# Sequence changes in a minibinder for excinuclease ABC subunit C

The target is excinuclease ABC subunit C from Ignavibacteriota, possibly a single domain of it.

Target sequence: METFFTYIIFSPSKNRFYVGSTNDIQRRLNEHNSGQTKSTRPGKPWNLVFLKEFSSKSEAMKLEIKIKKRGIKRFLNDIQPG

Starting binder: MLFEEIRRLLERVVRGEISAEELAEEAARRGVSPTEGLRIQARILQESFAELSEEEFARAPQAAQAAYEELKRRQ

Computed backbone of the complex, before any changes:
């Protein structure tokens, strides 16, 4: 059984969010925080603030696209209780 | 239960009552893997947003990340 994730990470130093999808959240978070991804390297360390599991890659990518179109901060505000 | 226990410990880290290392040690003792730790912390941050002030929420992800890094080191 393969699991896919949509995730959002936040950089306190750059005050920025980043959204992505992956089949291995531990590896991907480590890549961001060890500087292996050029676009996120300046903002390390990154903190995980959202994680959603799916059984298919397409569903994880659909949520990633939805979050990008909505705006990451607005999306996070949408999902809080109340 | 395990989720609520970890949530309370994370809140204590945010308030300065215990360290991120102490949280990680407790999670490791309970058999929490680094990946499960990421699942738990993400759920806490999503479900607890309304319970934390904006200032506390801004610090919670960093505290959780520090605990995750320490838990990973103990693997």
């Amino acid at each position: 059984m393969e699991t896919f994730f949509t995730y959002i990470i936040f950089s306190p130093s750059k005050n920025r969010f980043y959204v992505g999808s992956t089949n291995d959240i531990q590896r991907r978070l480590n890549e961001h925080n060890s500087g292996q991804t050029k676009s996120t390297r300046p903002g390390k360390p990154w903190n995980l603030v959202f994680l959603k599991e799916f059984s298919s890659k397409s569903e994880a990518m659909k949520l990633e696209i939805k979050i990008k179109k909505r705006g990451i901060k607005r999306f996070l505000n949408d999902i809080q209780p109340g | 239960m395990l989720f609520e226990e970890i949530r309370r410990l994370l809140e204590r880290v945010v308030r300065g009552e215990i360290s991120a290392e102490e949280l990680a040690e407790e999670a490791a003792r309970r058999g929490v893997s680094p990946t499960e730790g990421l699942r738990i912390q993400a759920r806490i941050l999503q479900e607890s947003f309304a319970e934390l002030s904006e200032e506390e929420f801004a610090r919670a992800p960093q505290a959780a990340q520090a605990a995750y890094e320490e838990l990973k080191r103990r693997q």

All structures and binding effects here are computed predictions, presumably reasonable but never measured.

## 1. p.Phe3Tyr and p.Glu54Met

Q: Binder Phe3 (helix 1) and Glu54 (helix 4) make no steady target contact. Is p.Phe3Tyr with p.Glu54Met affinity-enhancing, affinity-reducing or neutral?

A: Strongly affinity-reducing, the prediction says. The mutant has no reliable placement on the target, which the original contacts don't explain.

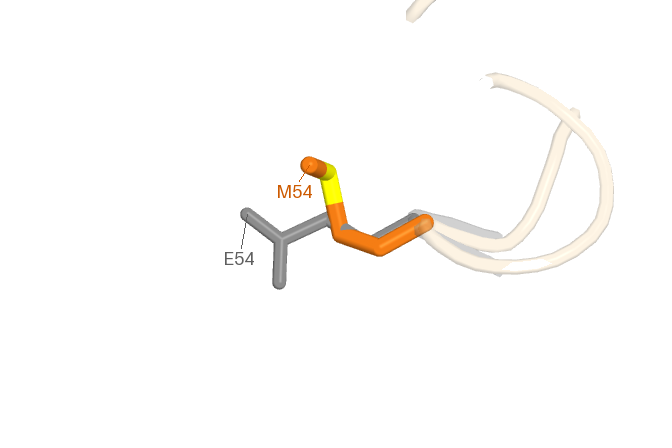
Binder p.Glu54Met overlaid on the parent's pose, old side chain gray and new orange, with no target residue (blue in other close-ups) near enough to draw. These views use one predicted model apiece and draw its polar contacts as dashes; the description keeps to bonds found in a majority of the models.

## 2. p.Phe49Arg and p.Gln62Tyr

Q: Binder Phe49 (helix 3) rests against target Gln80, while binder Gln62 (helix 4) grazes target Asn47. How would a mutant carrying p.Phe49Arg and p.Gln62Tyr compare with the parent sequence?

A: Its predicted affinity is much lower, and no convincing complex emerges. Either the added charge or the new ring could be responsible.

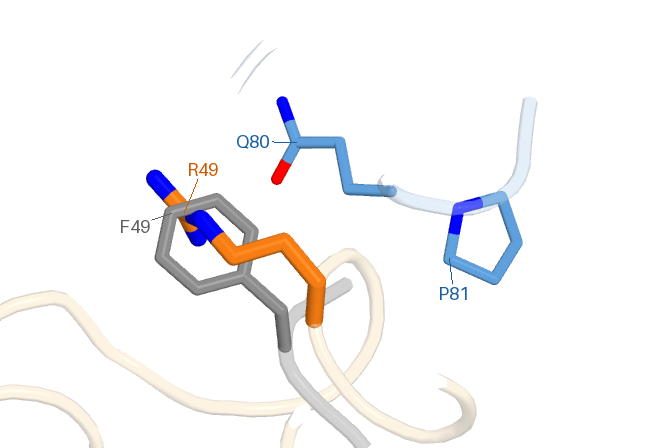
Binder p.Phe49Arg overlaid on the parent's pose, beside target Gln80 and Pro81.

## 3. p.Ala42Tyr and p.Pro61Ser

Q: Binder Ala42 (helix 3) touches target Leu48 and Leu51, and binder Pro61 (helix 4) touches target Asn47 and Val49. Do p.Ala42Tyr and p.Pro61Ser sacrifice binding strength?

A: Yes, predicted strength falls sharply, and the binder's position becomes uncertain. Tyrosine may overfill alanine's space, though serine could contribute too.

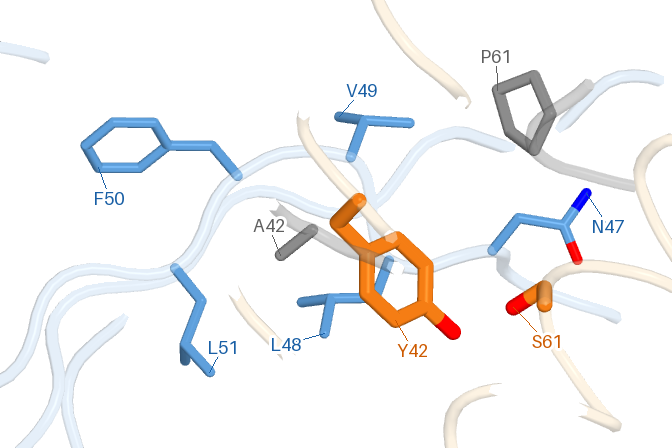
Binder p.Ala42Tyr and p.Pro61Ser with target Asn47 through Leu51.

## 4. p.Pro61Ala

Q: Binder Pro61 sits against the target's strand residues Asn47 and Val49. Does p.Pro61Ala alone favour or disfavour binding?

A: It greatly favours predicted binding, and this mutant becomes the parent sequence. Ala61 touches target Phe10 and Asn47. Binder Gln41 gains a hydrogen bond to target Leu48's backbone, binder Gln46's backbone bonds to target Gln80, and binder Phe49 reaches target Phe17, while binder Leu38 leaves target Ile25. Removing proline's rigid ring plausibly lets both helices settle differently.

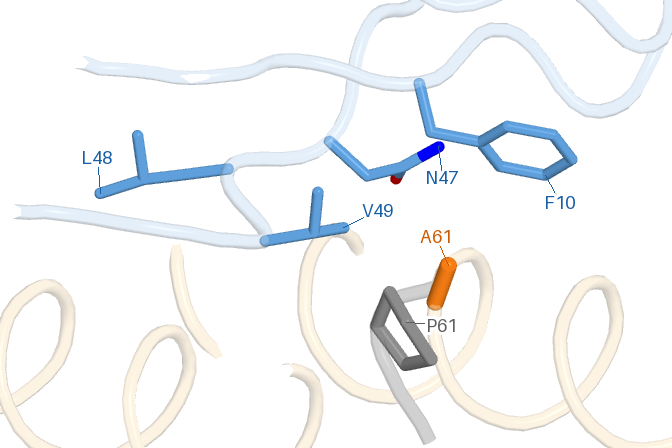
Binder p.Pro61Ala with target Phe10, Asn47, Leu48 and Val49.

## 5. p.Arg39Asn and p.Phe49Ile

Q: In helix 3, binder Arg39 forms a salt bridge with target Glu53, and binder Phe49 now meets target Phe17, Lys73, Leu76 and Asn77. Do p.Arg39Asn and p.Phe49Ile leave the target bound more firmly?

A: No, far less firmly in the prediction, with no dependable binding arrangement. Losing the charge pair, the broad aromatic surface or both may explain it.

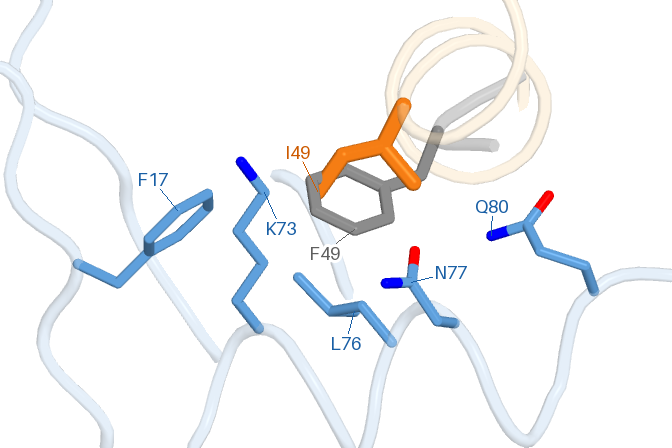
Binder p.Phe49Ile with target Phe17, Lys73, Leu76, Asn77 and Gln80.

## 6. p.Gln62Met and p.Gln65Tyr

Q: Binder Gln62 and Gln65, in helix 4, touch target Pro12 and Asn47 respectively. Do p.Gln62Met and p.Gln65Tyr improve recognition?

A: Yes, predicted recognition improves, and both join the parent sequence. Met62 spans target Pro12 and Pro45, and Tyr65 also meets that Pro45. Binder Thr35 replaces binder Tyr68 in hydrogen bonding to target Gln26, and binder Ala42 gains target Val49. Less polar side chains probably suit these loop prolines, though neither substitution is tested alone.

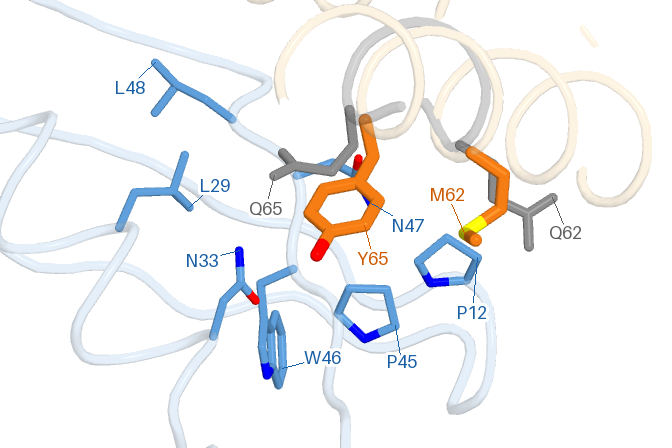
Binder p.Gln62Met and p.Gln65Tyr with target residues including Pro12, Pro45 and Asn47.

## 7. p.Arg39Gly and p.Glu54Arg

Q: Binder Arg39 now only brushes target Phe5, Leu51 and Glu53, while binder Glu54 hydrogen bonds to target Asn15. Is p.Arg39Gly with p.Glu54Arg affinity-enhancing, affinity-reducing or neutral?

A: It is computed to be severely affinity-reducing, leaving the complex ill-defined. Glycine may loosen helix 3, and arginine may disrupt the hydrogen bond.

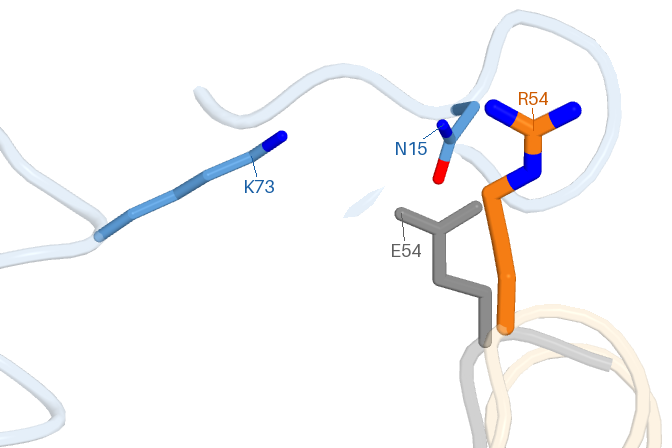
Binder p.Glu54Arg with target Asn15 and Lys73.

## 8. p.Leu45Glu and p.Phe57Val

Q: Binder Leu45 (helix 3) touches target Val49, and binder Phe57 (helix 4) covers target Phe10, Phe17 and Val49. Imagine introducing p.Leu45Glu and p.Phe57Val: how would affinity compare?

A: Expect much lower affinity than the parent sequence. The binder cannot be placed with confidence, perhaps because this hydrophobic patch receives a charge while losing its aromatic cover.

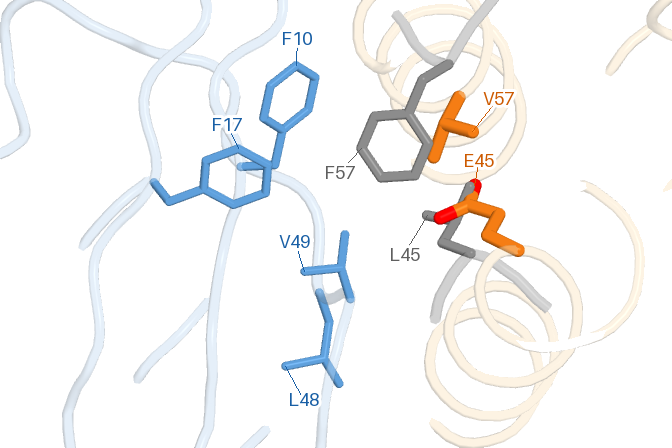
Binder p.Leu45Glu and p.Phe57Val overlaid on the parent's pose, with target Phe10, Phe17, Leu48 and Val49.

## 9. p.Phe57Leu

Q: Binder Phe57 lies across target Phe10, Phe17 and Val49. Does p.Phe57Leu alone sacrifice binding strength?

A: Yes, modelled strength drops. Of those partners, Leu57 keeps only Phe10. Hydrophobicity alone seems insufficient here, and the ring's reach and flat shape probably matter.

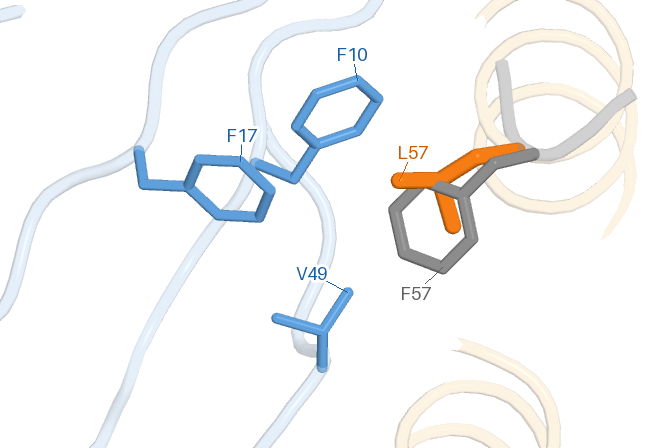
Binder p.Phe57Leu with target Phe10, Phe17 and Val49.

## 10. p.Pro34Leu and p.Ala66Asp

Q: Binder Pro34 (helix 3) skims target Gln26, and binder Ala66 (helix 4) has no steady target partner. Do p.Pro34Leu and p.Ala66Asp favour or disfavour binding?

A: They favour predicted binding, and both are carried forward. Neither position changes its contacts, but binder Gln41 and the backbone of binder Ala61 gain hydrogen bonds to target Asn47. The benefit looks indirect and cannot be assigned to either substitution.

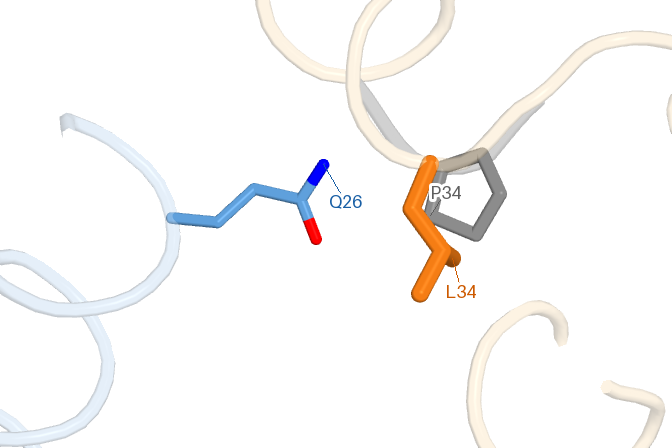
Binder p.Pro34Leu with target Gln26.

## 11. p.Leu34Asn and p.Ala42Gln

Q: Binder Leu34 grazes target Gln26, and binder Ala42 nestles against target Leu48 and Val49. Would p.Leu34Asn and p.Ala42Gln hold the target more firmly?

A: No, the computed hold is far weaker, without a trustworthy pose. Glutamine may crowd the target's strand, although the change at 34 could also matter.

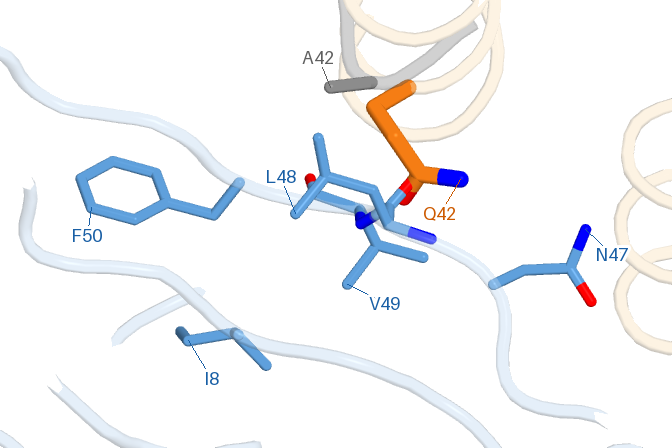
Binder p.Ala42Gln overlaid on the parent's pose, with target Ile8 and Asn47 through Phe50.

## 12. p.Phe57Trp and p.Ala64Leu

Q: In helix 4, binder Phe57 now contacts target Phe10 and Phe17, and binder Ala64 just reaches target Asn47. Do p.Phe57Trp and p.Ala64Leu improve recognition?

A: No, predicted recognition worsens. Trp57 keeps both partners and adds target Val49, while Leu64 makes no steady contact. Binder Gln41, Ala58 and Ala61 lose interactions with target Asn47, Pro12 and Phe10 respectively, suggesting that the extra bulk displaces them.

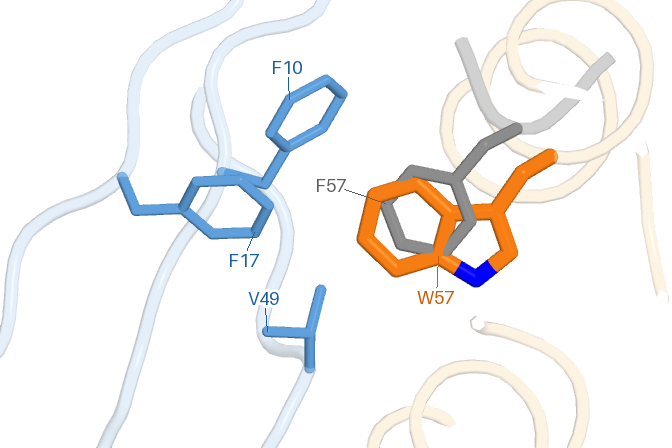
Binder p.Phe57Trp with target Phe10, Phe17 and Val49.

## 13. p.Glu54Asn and p.Ala61Leu

Q: Binder Glu54 hydrogen bonds to target Asn15. Binder Ala61 touches target Phe10 and Asn47, its backbone bonding to the latter. Do p.Glu54Asn and p.Ala61Leu enhance, reduce or preserve affinity?

A: They greatly reduce predicted affinity, and no clear docking arrangement remains. Leucine may be too large for its site, or asparagine too short to reach its partner.

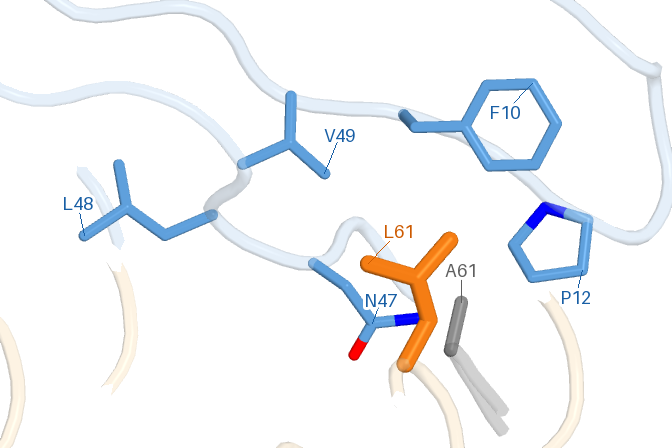
Binder p.Ala61Leu with target Phe10, Pro12 and Asn47 through Val49.

## 14. p.Ala42Ser and p.Ala58Glu

Q: Binder Ala42 meets target Leu48 and Val49, and binder Ala58 (helix 4) meets target Pro12. How would a version with p.Ala42Ser and p.Ala58Glu compare?

A: Predicted affinity is roughly unchanged, so the parent sequence stays. Both positions keep their partners, with Ser42 adding target Phe50 and Glu58 adding target Phe10. Serine is apparently small enough to fit, but more contacts need not mean a better design.

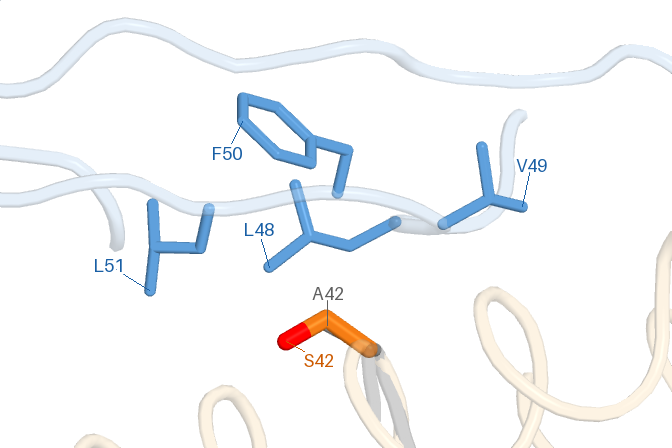
Binder p.Ala42Ser with target Leu48 through Leu51.

## 15. p.Leu38Asn and p.Tyr65Phe

Q: Binder Leu38 (helix 3) leans on target Gln26 and Leu29, and binder Tyr65 on target Pro45. Do p.Leu38Asn and p.Tyr65Phe sacrifice binding strength?

A: Yes, the predicted loss is large. Phe65 keeps its proline contact, while Asn38 trades the target's helix for target Leu48. Lost hydrophobic packing at 38 is the likelier cause, though tyrosine's hydroxyl may count too.

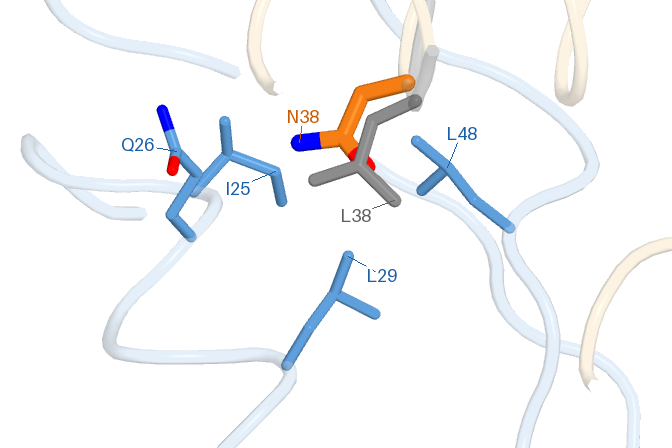
Binder p.Leu38Asn with target Ile25, Gln26, Leu29 and Leu48.

## 16. p.Gln46Ser and p.Phe57Met

Q: Binder Gln46 (helix 3) touches target Ile79 and bonds through its backbone to target Gln80, while binder Phe57 meets target Phe10 and Phe17. Do p.Gln46Ser and p.Phe57Met favour or disfavour binding?

A: They disfavour modelled binding. The backbone bond survives, but Ser46 loses target Ile79 and Met57 loses target Phe17. Thinner packing at either site could be the reason.

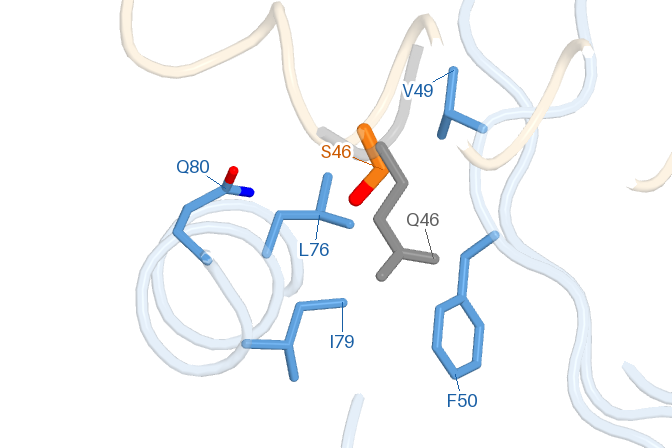
Binder p.Gln46Ser with target Val49, Phe50, Leu76, Ile79 and Gln80.

## What the target wants

The best design is mutant 10, carrying p.Pro34Leu, p.Pro61Ala, p.Gln62Met, p.Gln65Tyr and p.Ala66Asp. It is predicted to bind far better than the starting binder, with a confidently modelled interface.

Final binder: MLFEEIRRLLERVVRGEISAEELAEEAARRGVSLTEGLRIQARILQESFAELSEEEFARAAMAAYDAYEELKRRQ

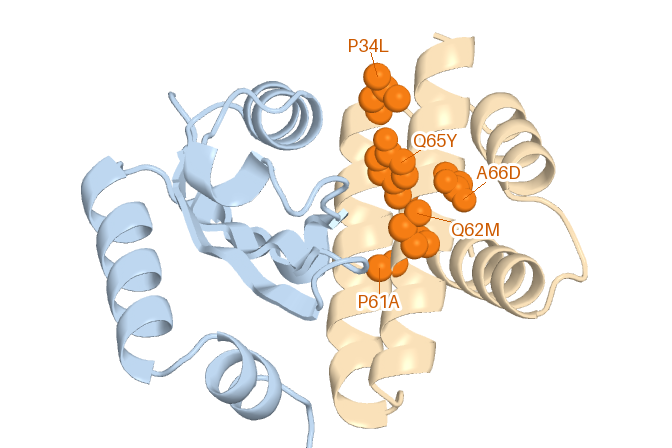
The final complex, target pale blue and binder pale orange, with side chains changed from the start as orange spheres.

The predictions favour close hydrophobic packing from binder helices 3 and 4. The clearest evidence, from single substitutions, supports alanine at 61 beside target Phe10 and Asn47, and phenylalanine at 57 against target Phe10 and Phe17.

Paired substitutions suggest keeping binder position 42 small, Leu38 and Leu45 hydrophobic, and Phe49 aromatic, with Met62 and Tyr65 covering the target's loop prolines. Binder Thr35, Arg39, Gln41 and Glu54 supply polar partners for target Gln26, Glu53, Asn47 and Asn15 respectively, though their individual worth is untested.

The predictions argue against bulk at binder positions 42 and 61, polar or charged replacements at 38 and 45, and every tested alternative to Phe57.